Student: A tryptophan sits on a helix in the middle of this site on the target, a sigma factor. How does the nanobody meet it?

Target: MSNIESLEKFLKDYSCIDCKIRNLELEIEEFESTLITGVDTSREAISKTYKISSTVEDSTIRKEKLEKELNHLRFMKKKMDNVQSCLNEKEKTLLNIFMGISCNSGAAIKYNVTEQTICTWKRKLLIKISNLVYFKESLKIS

Starting nanobody: DVQLVESGGGLVQPGGSLRLSCAASESLAGIEEMAWYRQGPGEQRELVAVIDNRLETEYADSVKGRFTISRDNAKNMVYLLMSNLRPEDTAVYYCNRDGYPPWGQGTQVTVSS

Tutor: Every structure and binding effect here is a computed prediction, not a measurement. With both chains numbered sequentially, the binder's framework Tyr37 packs against that tryptophan, Trp121, and hydrogen-bonds to it. Binder Gln44, Arg45 and Leu47 lie along the neighbouring target loop and helix. Binder Glu33 pairs with target Lys124, and Glu58 with both Arg123 and Lys124.

Student: What does D98Y/G99A do in CDR3?

Tutor: It is predicted to be severely damaging. Binder Asp98 hydrogen-bonded to target Lys90 through a backbone contact, and Gly99 grazed Trp121. No reliable binding arrangement emerges, so neither substitution can be singled out.

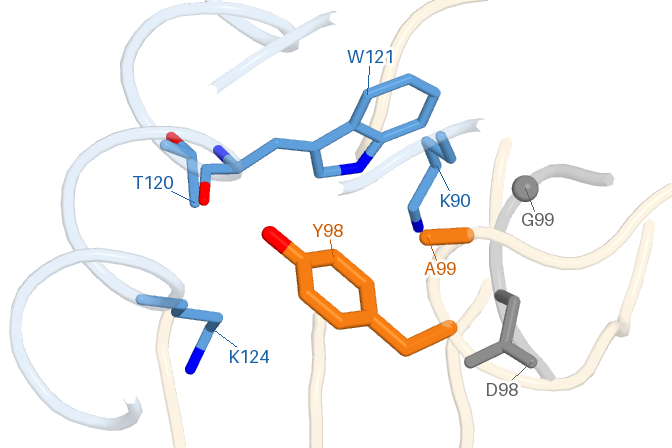
D98Y/G99A laid onto the earlier pose near Lys90, Trp121 and Lys124, with old side chains gray, new ones orange and target residues blue. In every panel, a dashed line is a polar contact in that particular model; the text follows the consensus of the predictions, so the two can differ.

Student: And E58N/Y100R, spanning CDR2 and CDR3?

Tutor: This design is expected to reduce affinity sharply, and its placement is uncertain. Binder Tyr100 hydrogen-bonded to target Glu89 and lay against Tyr111. Removing an acid and adding a base plausibly suits this lysine-rich site poorly.

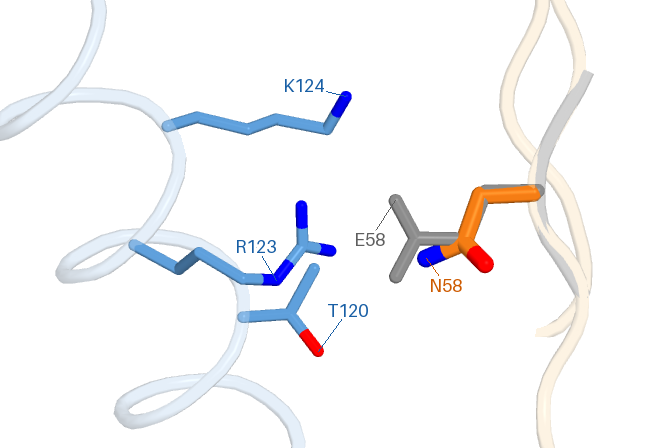
E58N superposed on the earlier pose, beside target Thr120, Arg123 and Lys124.

Student: What about E58S/G99N?

Tutor: It is predicted to bind far more weakly, with no dependable pose. Serine cannot replace Glu58's salt bridges, though asparagine near target Trp121 may also contribute.

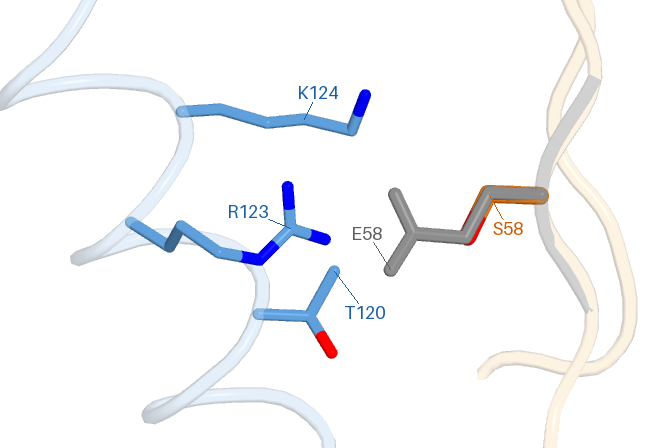
E58S overlaid on the earlier pose, with target Thr120, Arg123 and Lys124.

Student: How does E58D/G99P fare?

Tutor: It is predicted to diminish binding greatly. Aspartate keeps the charge, while proline restricts a formerly flexible CDR3 backbone. Without a trustworthy pose, the cause stays open.

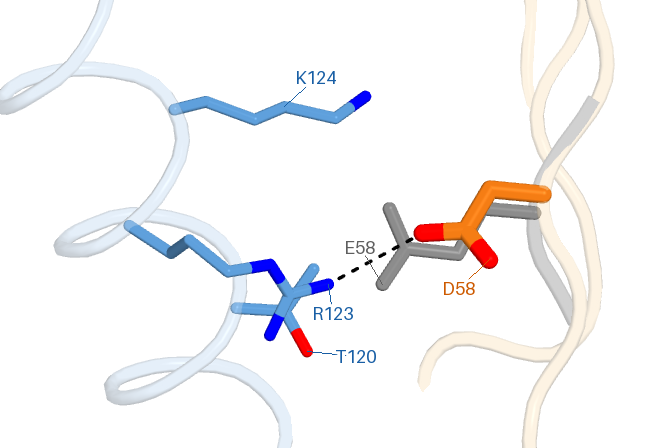
E58D near target Thr120, Arg123 and Lys124.

Student: And E58D alone?

Tutor: That is predicted to be damaging, though less so, suggesting proline added harm. The shorter acid retains target Arg123 but loses Lys124, and binder Tyr100 loses its hydrogen bond to Glu89.

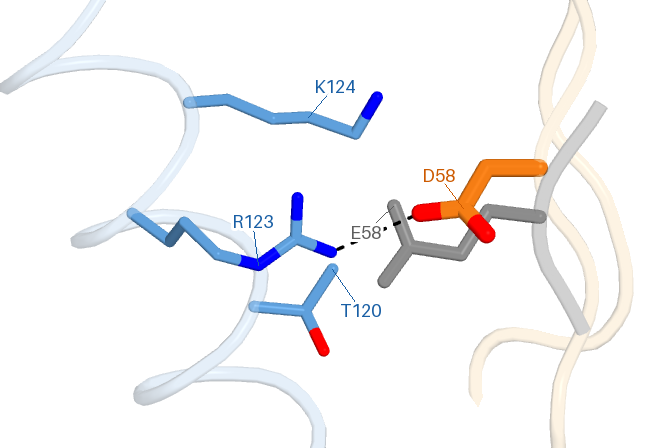
E58D alone, beside target Thr120, Arg123 and Lys124.

Student: What happens with E58K/D98E?

Tutor: Affinity is expected to fall steeply, and no convincing complex forms. Lysine would put positive charge against target Arg123 and Lys124, so repulsion is plausible, but lengthening binder Asp98 could matter too.

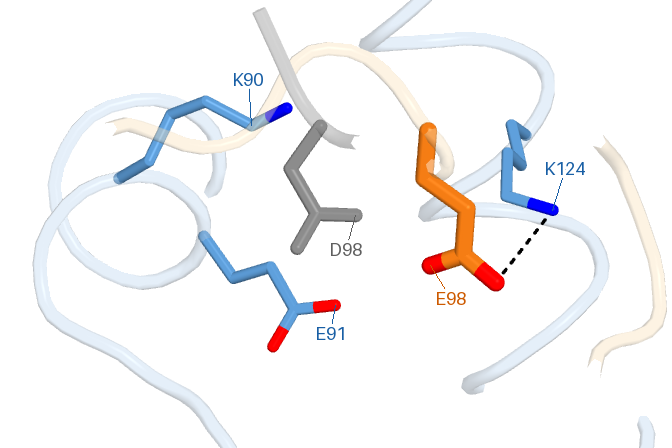
D98E with target Lys90, Glu91 and Lys124.

Student: What about V50E/G99L, in CDR2 and CDR3?

Tutor: The pair is predicted to bind more weakly. Binder Val50 rested against target Lys124, and leucine adds bulk near Trp121, but the new contacts cannot be placed reliably.

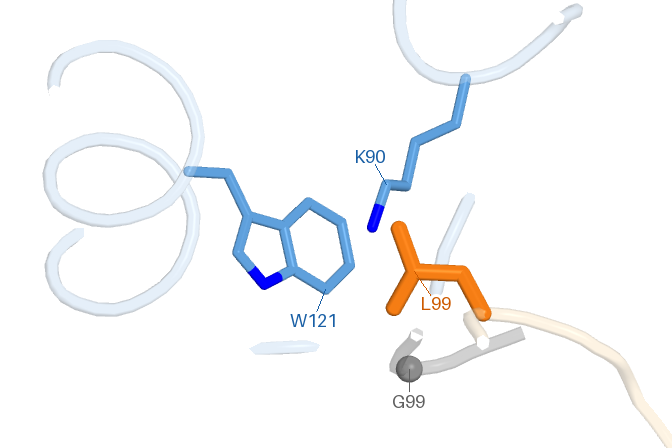
G99L laid onto the earlier pose, near target Lys90 and Trp121.

Student: And V50E by itself?

Tutor: It is predicted to be tolerated, with little change, which implicates leucine in the previous loss. Glu50 packs against target Lys124 and gains a salt bridge, but binder Glu58 loses its own to that lysine, and Tyr100 loses Glu89. The exchanges seem to cancel, so the starting sequence remains the working design.

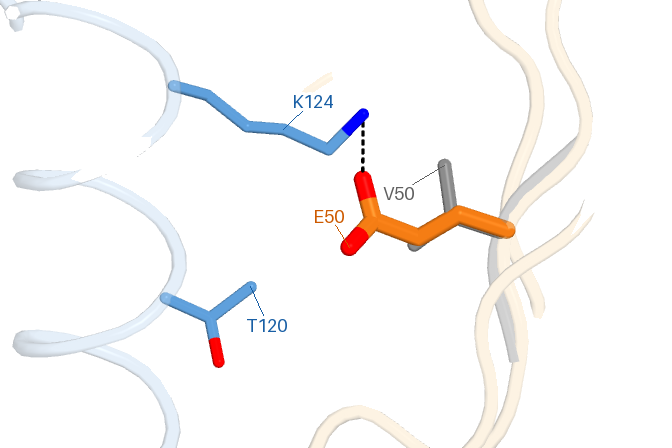
V50E beside target Thr120 and Lys124.

Student: What does M34I/V50S do?

Tutor: It is predicted to boost binding and becomes the working design. Ser50 hydrogen-bonds to target Lys124 where valine only packed, and binder Tyr100 gains packing against Lys90. Position 34, in CDR1, makes no steady target contact before or after, though an indirect contribution is possible.

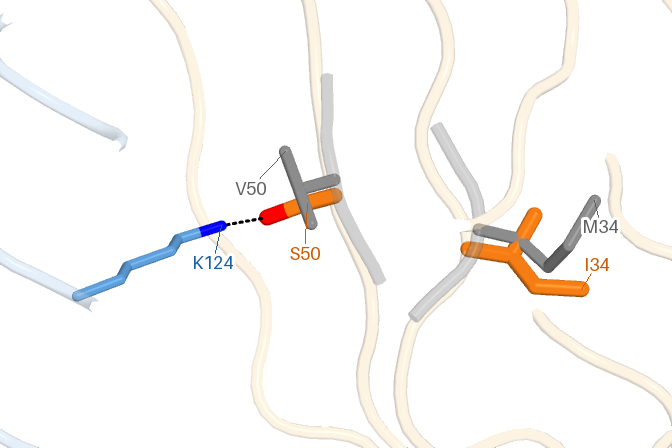
M34I/V50S with target Lys124.

Student: Then T57P/E58D, both in CDR2?

Tutor: This is predicted to be advantageous, and both substitutions carry forward. Asp58 now bridges target Arg123 and Lys124, as glutamate did. Position 57 stays clear of the target. Proline might position the shorter acid, but Ile34 and Ser50 are also new since E58D alone, so the credit is uncertain.

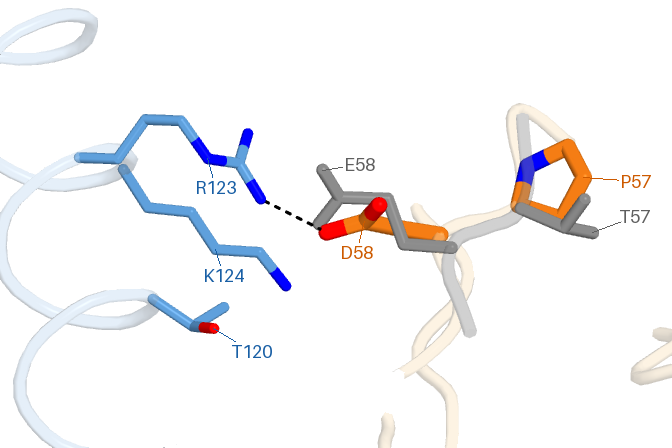
T57P/E58D near target Thr120, Arg123 and Lys124.

Student: How about S50G/G99A?

Tutor: It is expected to reduce affinity greatly. Gly50 loses the hydrogen bond to target Lys124, and binder Tyr100 leaves Tyr111. Ala99 packs against Trp121 and Asp98 gains a salt bridge to Lys90, but these apparently do not compensate.

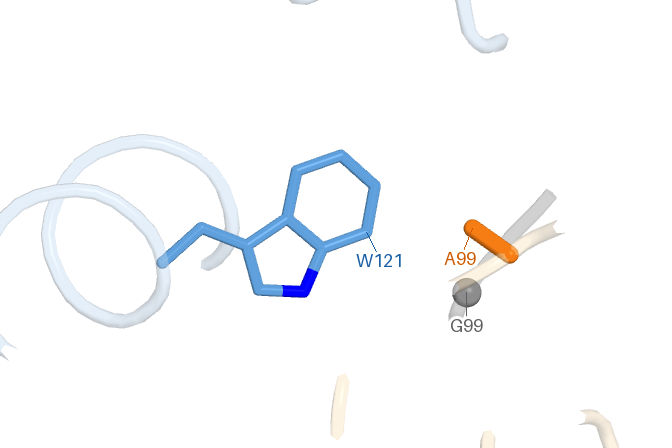
G99A beside target Trp121.

Student: What if S50V restores the original residue?

Tutor: Binding is predicted to be much weaker. Valine only brushes target Lys124 and cannot accept its hydrogen bond. This single substitution shows serine matters in the working design, probably through its hydroxyl.

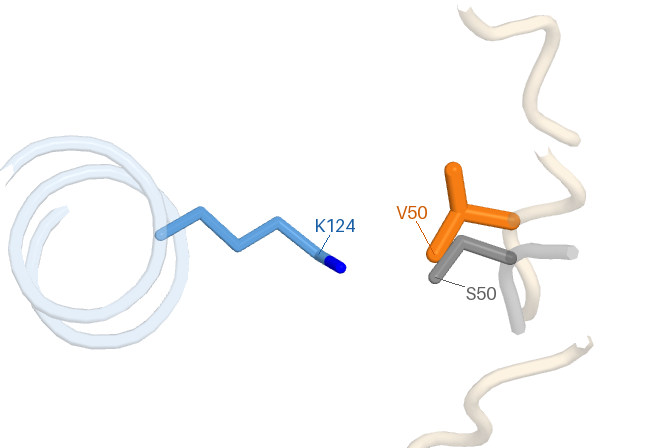
S50V next to target Lys124.

Student: And E33A/S50E?

Tutor: That is predicted to diminish binding. Glu50 packs and forms a salt bridge with target Lys124, but Ser50's hydrogen bond goes, and Ala33 in CDR1 gives up Glu33's packing and salt bridge. One new partner seemingly cannot replace both.

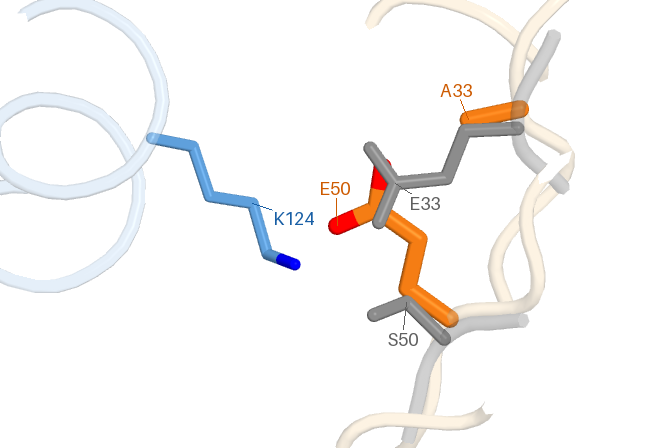
E33A/S50E around target Lys124.

Student: What does D58N do?

Tutor: It is predicted to be damaging. Asparagine loses the salt bridges to target Arg123 and Lys124, only skimming Thr120 and Lys124. Since its size resembles aspartate's, charge is the likely difference.

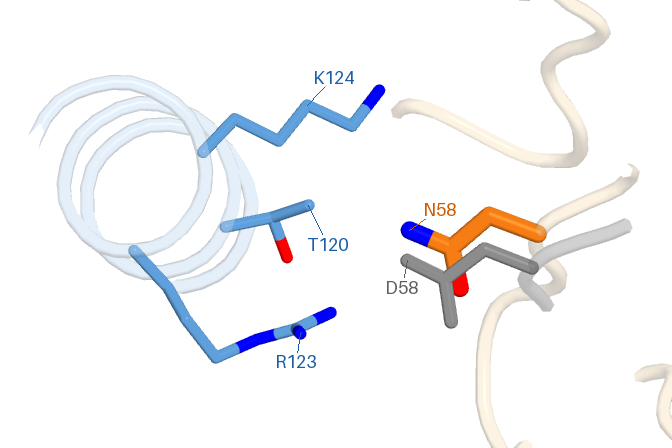
D58N with target Thr120, Arg123 and Lys124.

Student: And D58N/Y100F?

Tutor: This too is expected to reduce affinity. Asn58 merely grazes target Arg123, and Phe100 lacks tyrosine's packing against Lys90 and Tyr111. D58N is unfavorable alone, so phenylalanine's share is unclear.

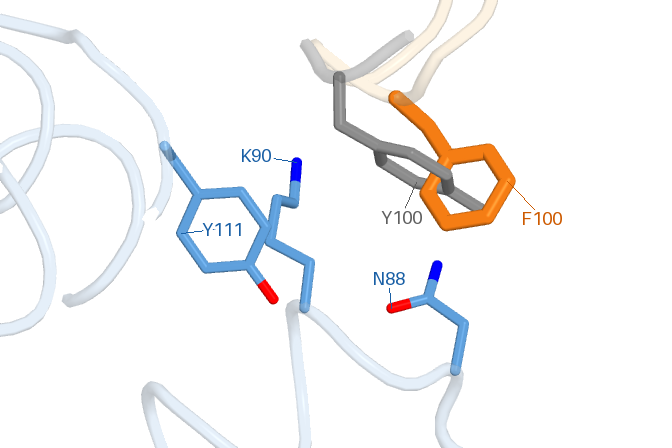
Y100F near target Asn88, Lys90 and Tyr111.

Student: What about Y100L?

Tutor: It is predicted to bind more tightly and becomes the working design. Leucine packs against target Lys90 and Tyr111, as tyrosine did, so neither ring nor hydroxyl appears necessary. The contacts do not explain the gain.

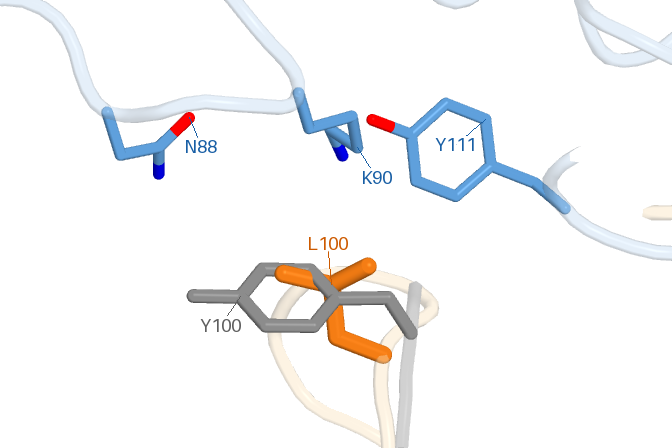
Y100L beside target Asn88, Lys90 and Tyr111.

Student: Which design is best overall?

Tutor: The one carrying M34I/V50S/T57P/E58D/Y100L. It is predicted to bind far more tightly than the start, with moderate confidence in the modelled interface.

Final nanobody: DVQLVESGGGLVQPGGSLRLSCAASESLAGIEEIAWYRQGPGEQRELVASIDNRLEPDYADSVKGRFTISRDNAKNMVYLLMSNLRPEDTAVYYCNRDGLPPWGQGTQVTVSS

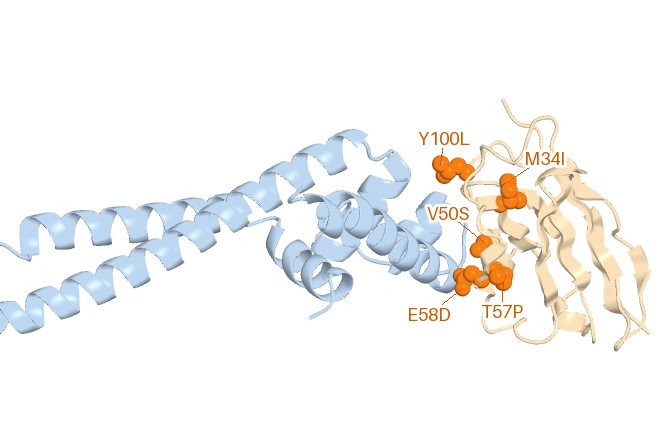
The final complex, with the target pale blue, the binder pale orange and side chains that differ from the start as orange spheres.

Student: So what does this target want from a binder?

Tutor: The predictions favor surrounding target Lys124 with binder Glu33, a small hydrogen-bonding serine at 50, and an acid at 58 that also reaches Arg123. Aspartate serves there alongside Pro57, Ser50 and Ile34. At binder position 100, they favor leucine against Tyr111 and Lys90, with Asp98 keeping its backbone contact to Lys90.

Binder Tyr37 on Trp121, Gln44 and Arg45 along the Asn112–Thr114 loop, and Leu47 on Thr117 and Thr120 carry the framework contacts, though no design varies them. The predictions argue against removing or reversing the charge at 58 and against returning valine to 50. Gly99 looks worth keeping, since every design replacing it fares worse, although each also carries another substitution.